# Designing a minibinder against a bacterial NifU family protein

The target is a bacterial SUF system NifU family Fe-S cluster assembly protein.

Target sequence: MSRNLNQLYQSTILEHNKNPKNFGILNAPTHIAHGKNPLCGDTYTLYLQLDDTDCIVDASFHGDGCAISKSSASLMMDRIIGLNVQDVLSLCESFLKLVTSDASVDREFLGKLKIFEGVKAYPVRVKCATLIWHAAQTALLRSGETVSTENS

Starting binder sequence: DEILEKLKAKALEIIKEYYGDDFDVEYLESVDEDGEVFVEAMDDKKGLNVQLTYDKNTKELKIKIRKP

All structures and outcomes here are computed rather than measured, so real binding may differ.

## The first strand and its neighbours

What does L28→H do in the first strand of the starting binder, the initial template?

Result: Predicted binding is weaker. Leucine rests against target L5 and I68, whereas histidine meets target Y9 and Y122. The binder shifts, and its V25 loses backbone hydrogen bonds to target M1 and R3. Leucine's hydrophobic fit may keep the strand aligned.

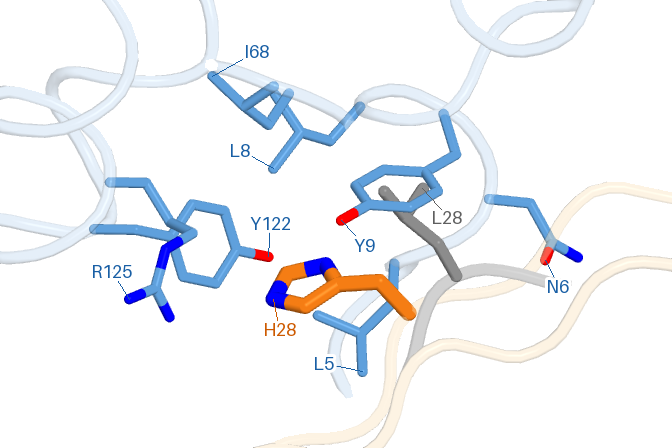
L28→H near target L5, Y9, I68 and Y122, with the old side chain gray, the new one orange and target residues blue. Each close-up shows one of several predicted models, with close polar atoms joined by dashes; the text goes by what most predictions agree on, which may be fewer bonds.

How does E29→M/E40→Q fare?

Result: It is strongly disfavored by the calculation. In the template, E29 hydrogen-bonds to target N4, while second-strand E40 bonds to the backbone of target A67 and pairs with R125. The new design cannot be placed reliably, and neither substitution can be blamed alone.

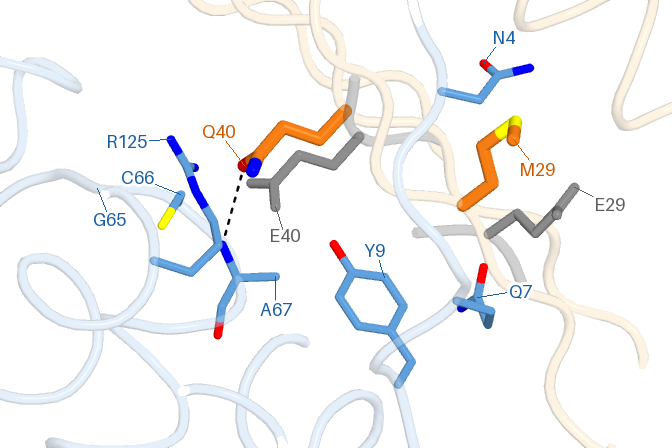
E29→M/E40→Q with target N4, C66, A67 and R125.

What follows from F23→I/E26→D?

Result: Predicted affinity is much higher, and this design becomes the template. Loop residue 23 only grazes target M1 either way. The shorter acid at 26 gives up target R3, keeps L5 and the R125 salt bridge, and settles against Y122 and R125. Binder L48 also gains a backbone hydrogen bond with target L39. Aspartate may fit more snugly, though its effect is not isolated.

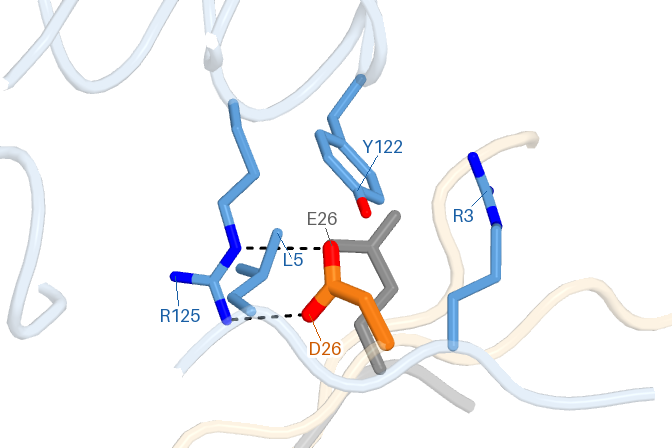
E26→D with target R3, L5, Y122 and R125.

## Across the sheet and its loops

What happens with R66→S in the fourth strand?

Result: The predicted effect is strongly negative. Arginine lies along target G41 and G65, bonds to the G65 backbone and forms a salt bridge with D64. Serine only brushes target C40 and G41, suggesting that both reach and positive charge matter.

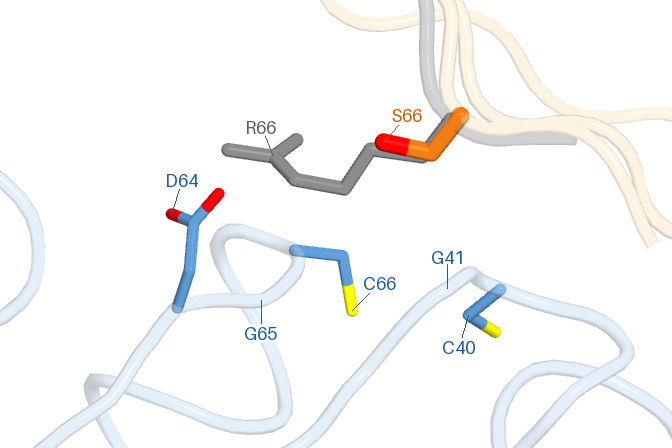
R66→S with target C40, G41, D64 and G65.

Does Y27→F, in the first strand, make a difference?

Result: It is predicted to be beneficial and joins the template. Tyrosine contacts target S2 and pairs through its backbone with R3 and L5, while phenylalanine merely skims Q10. That alone does not explain the gain, which may come from neighbours: binder L28 now meets target Q10, and the E29 backbone hydrogen-bonds to it.

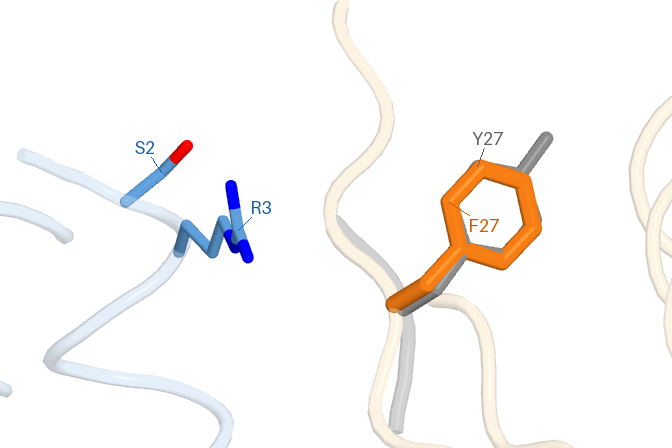
Y27→F with target S2 and R3.

What about D32→S, farther along that strand?

Result: The substitution is predicted to be neutral, so the template stays. Serine loses the salt bridge to target K18 and finds no lasting partner. Binder D34 and E36, which also pair with K18 in the starting design, may make this acid dispensable.

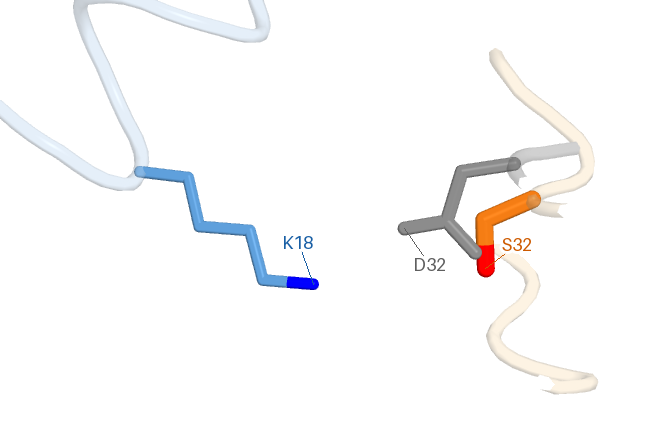
D32→S with target K18.

How does the loop substitution K46→T compare?

Result: Predicted affinity is lower. Both residues have only fleeting contact with target L39, so the cause may be indirect, through loop shape. Binder D44 loses target Y122 and its hydrogen bond to V124, and binder L48 loses its backbone bond with L39.

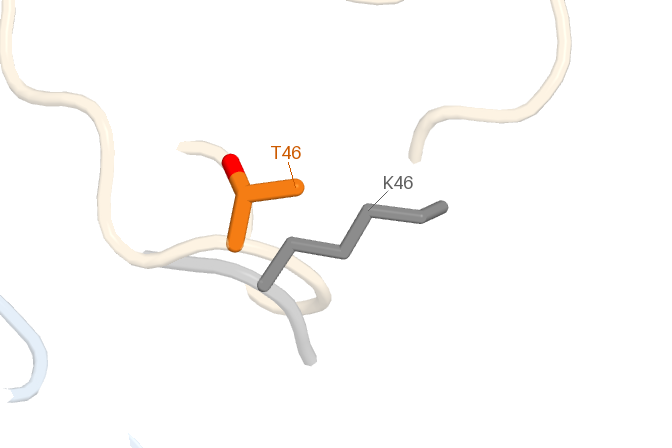
K46→T, with no target residue near enough to draw.

## The first three strands

What comes of D26→Q/E29→N/L48→W/N49→L?

Result: Predicted binding is much weaker. At 26, the salt bridge to target R125 becomes a hydrogen bond. Positions 29 and 48 lose backbone bonds to target Q10 and L39, respectively, and 49 keeps target C66 but loses C40. These losses may add up, but their shares are unknown.

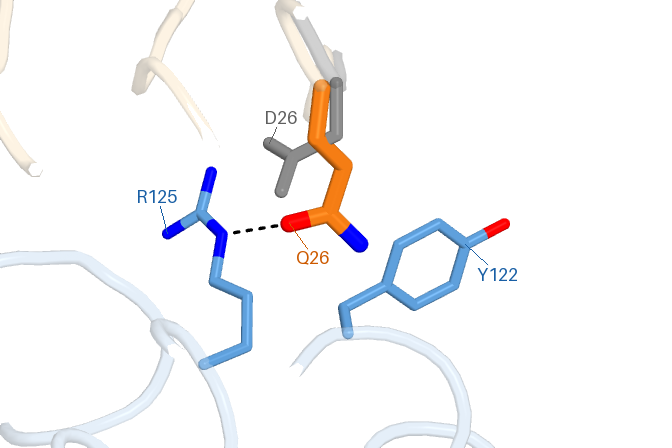
D26→Q with target Y122 and R125.

What does S30→R/F38→H do across the first and second strands?

Result: The pair is predicted to be deleterious. Arginine reaches target S11, L14 and E15, forming a salt bridge with E15 that serine lacks, but it also approaches the positive K18. Histidine gives up phenylalanine's packing against target L14. Repulsion or lost packing may outweigh the new contacts.

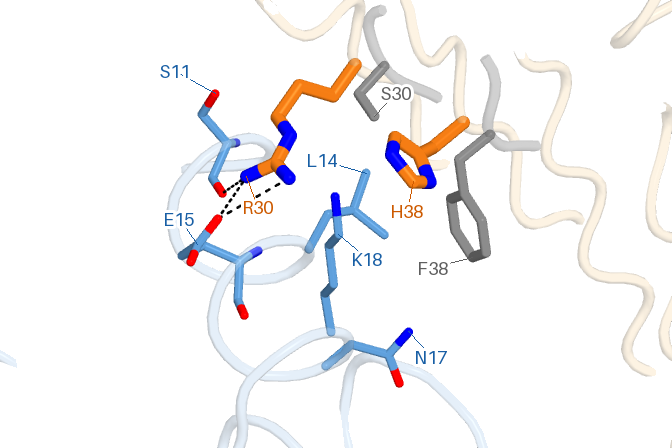
S30→R/F38→H with target S11, L14, E15 and K18.

How does the template respond to L28→Q?

Result: The predicted effect is strongly negative. Glutamine leaves target Q10 and I68 for Y9 and L14, while binder D26 loses packing and E29 loses its bond to Q10. As with histidine, a more polar side chain seems ill suited to the spot beside target I68.

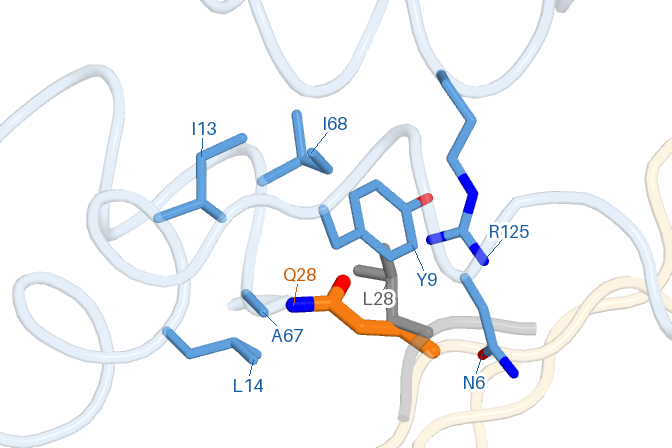
L28→Q with target Y9, L14 and I68.

What is the effect of E29→S/N49→Q?

Result: This design is disfavored by the calculation. Glutamine adds hydrogen bonds to target D42 and the C40 backbone, but position 29 loses its bond to Q10, and binder D26 and D44 both lose target Y122. The local gain apparently fails to cover losses elsewhere.

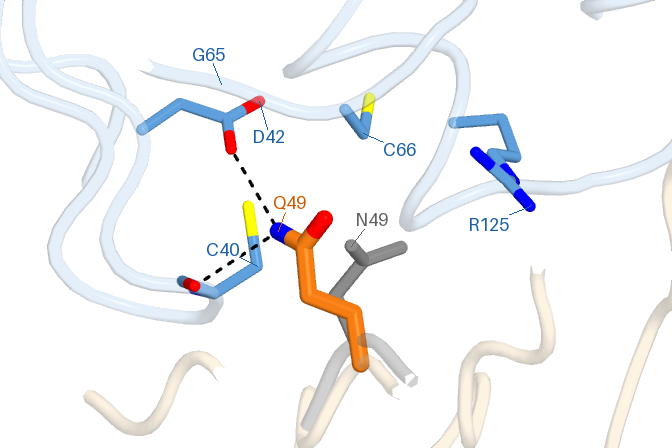
N49→Q with target C40, D42 and C66.

What does I23→F/E29→S/F38→H/K46→N bring?

Result: Predicted binding is stronger, making this the template. F23 gains a backbone bond with target M1, S29 keeps the one to Q10, H38 loosens from L14, and N46 stays marginal to L39. Binder D44 gains a salt bridge to target R125 as E40 loses its own. No single substitution can take credit, and since S29 and H38 also occur in disfavored designs, context seems to matter.

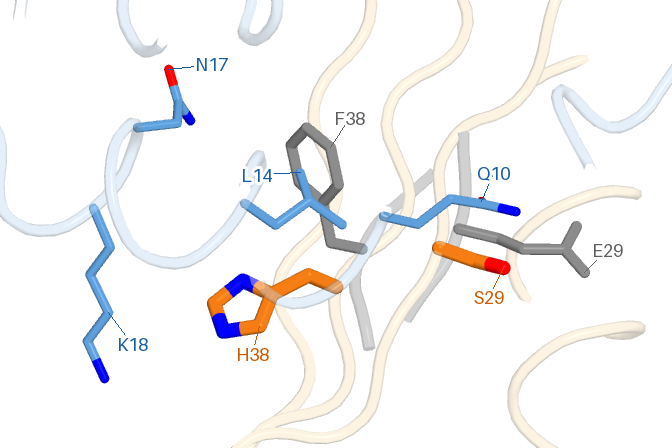
E29→S/F38→H with target Q10, L14 and K18.

## Around the target's N-terminus and cysteine loops

How does F23→L/D34→G/R66→V/P68→L turn out?

Result: Predicted affinity is much lower. No dependable arrangement emerges, so new contacts are unknown. In the template, F23 bonds to target M1, D34 pairs with K18, R66 pairs with D42 and D64, and P68 rests on C40. Losing arginine plausibly contributes, given R66→S.

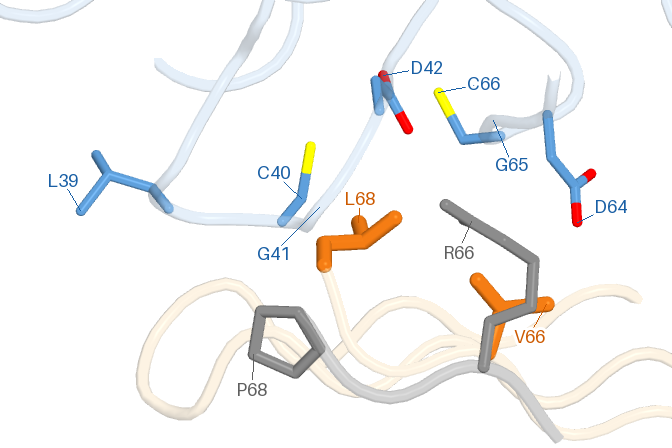
R66→V/P68→L laid onto the template's pose, with target C40, D42 and D64.

What changes with F27→I/M42→I?

Result: The predicted effect is negative. I27 keeps the backbone bonds to target R3 and L5 but lacks the ring's packing against S2 and R3. In the second strand, I42 retains target C66 and R125 but misses I68. Both side chains appear to cover less of the target.

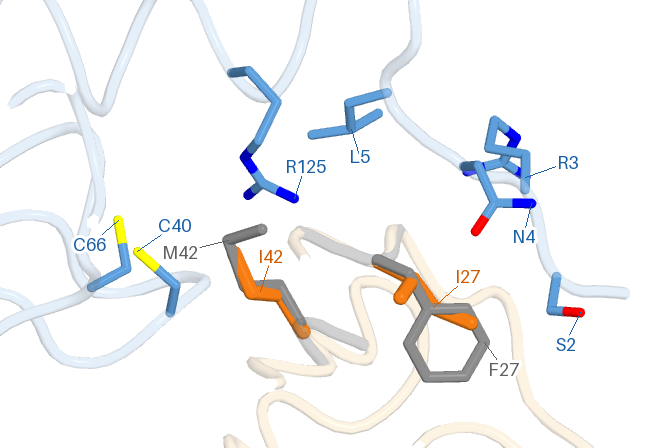
F27→I/M42→I with target S2, R3, L5, C66 and R125.

Where does D24→Y/E40→W/D44→F/Q51→H lead?

Result: It is predicted to be strongly deleterious. The modelled placement becomes uncertain. In the template, D24 pairs with target R3, D44 with R3 and R125, and E40 bonds to the A67 backbone, while Q51 hardly engages. Bulky aromatics probably cannot replace those acidic contacts.

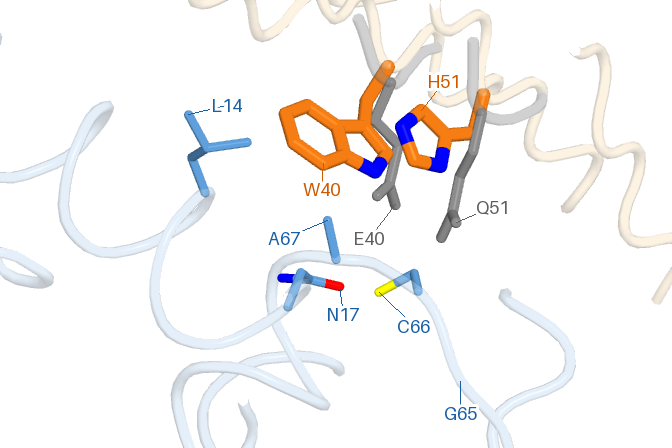
E40→W/Q51→H with target N17, G65, C66 and A67.

What about D44→Y/R66→Y?

Result: Predicted binding is much weaker. The complex is too uncertain to read, but uncharged tyrosines cannot reproduce the salt bridges from D44 to target R3 and R125, or from R66 to target D42 and D64. Lost charge pairing is a likely cause.

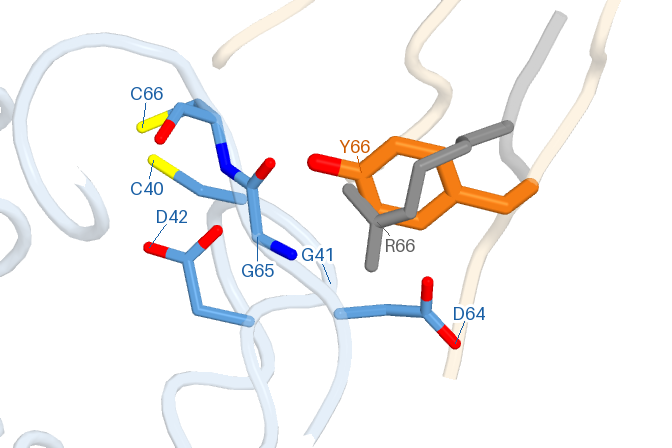
R66→Y with target D42, D64 and G65.

How does F23→V/F27→Y/S29→G/H38→F compare?

Result: The combination is disfavored by the calculation. Backbone bonds at 23, 27 and 29 persist, Y27 hydrogen-bonds to target S2 but loses packing against R3, and F38 regains L14. Target R125 trades binder D44 for E40, and binder S30 loses target S11. These mixed changes give no clear explanation.

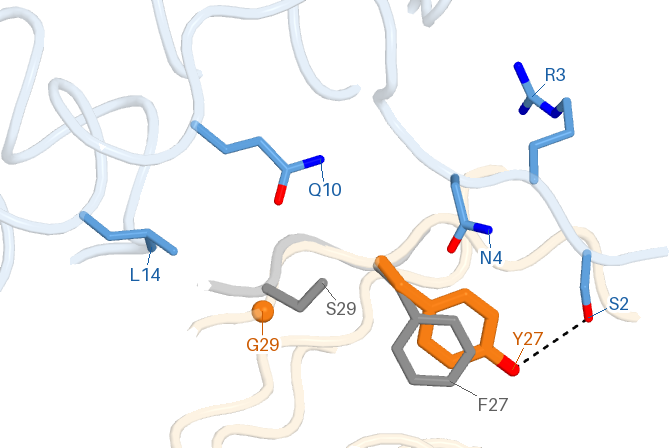
F27→Y/S29→G with target S2, R3 and Q10.

Does the loop substitution N46→R matter?

Result: Predicted affinity is about the same, and the template keeps N46. Arginine, like asparagine, scarcely reaches target L39, and its charge finds no partner on the target.

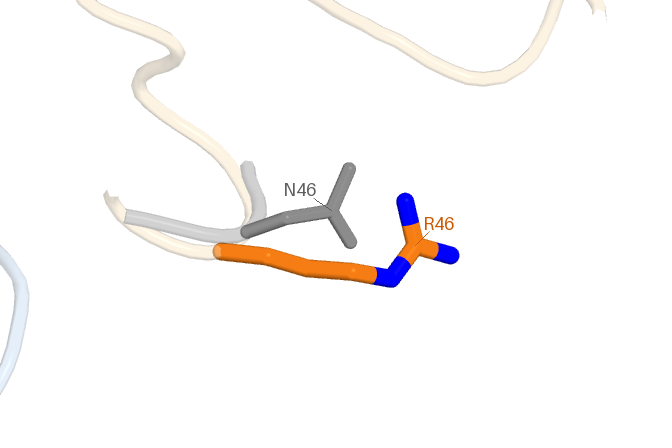
N46→R, with no target residue near enough to draw.

What does M42→I do alone?

Result: The predicted effect is strongly negative. Methionine spans target C66, I68 and R125, whereas isoleucine holds only C66, and binder P68 loses target C40. A long, flexible side chain seems to suit this site better than a branched one. Why the penalty is milder alongside F27→I is uncertain.

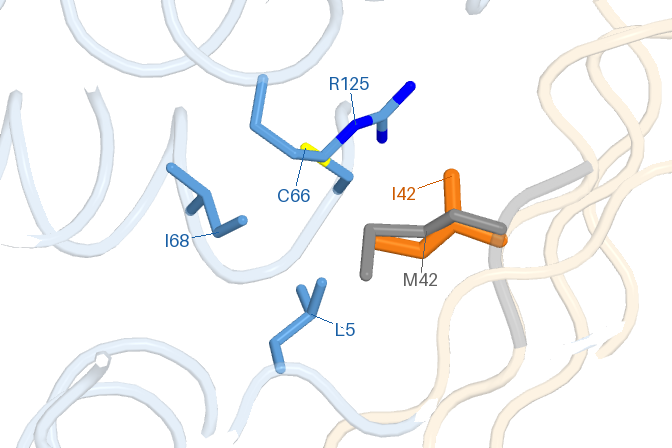
M42→I with target C66, I68 and R125.

## The whole interface

The best design carries E26→D/Y27→F/E29→S/F38→H/K46→N, with position 23 back at phenylalanine. Its predicted binding is much stronger than that of the starting binder, and its interface is modelled with confidence.

Final binder sequence: DEILEKLKAKALEIIKEYYGDDFDVDFLSSVDEDGEVHVEAMDDKNGLNVQLTYDKNTKELKIKIRKP

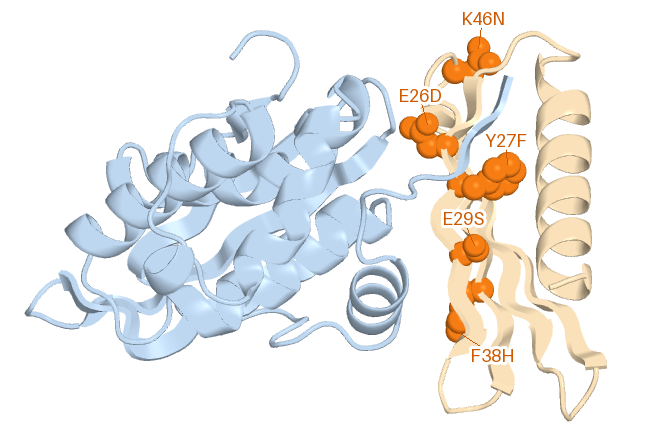
The final complex, with the target pale blue, the binder pale orange and side chains that differ from the start as orange spheres.

The predictions favor a binder strand that pairs, through the backbone of residues 23, 25 and 27, with target M1, R3 and L5, and they prefer phenylalanine to tyrosine at 27. Single substitutions point most clearly to hydrophobic L28 beside target L5 and I68, flexible M42 across C66, I68 and R125, and long, positive R66 facing D42 and D64.

They also appear to favor acids at binder 24, 26 and 44 around target R3 and R125, and at 40 by the A67 backbone, although that evidence comes from combined substitutions. Binder 32 tolerates serine, and 46 accepts asparagine or arginine. The changes to avoid, by these calculations, are polar residues at 28, isoleucine at 42, threonine at 46, loss of arginine at 66, and aromatics in place of the interface's paired charges.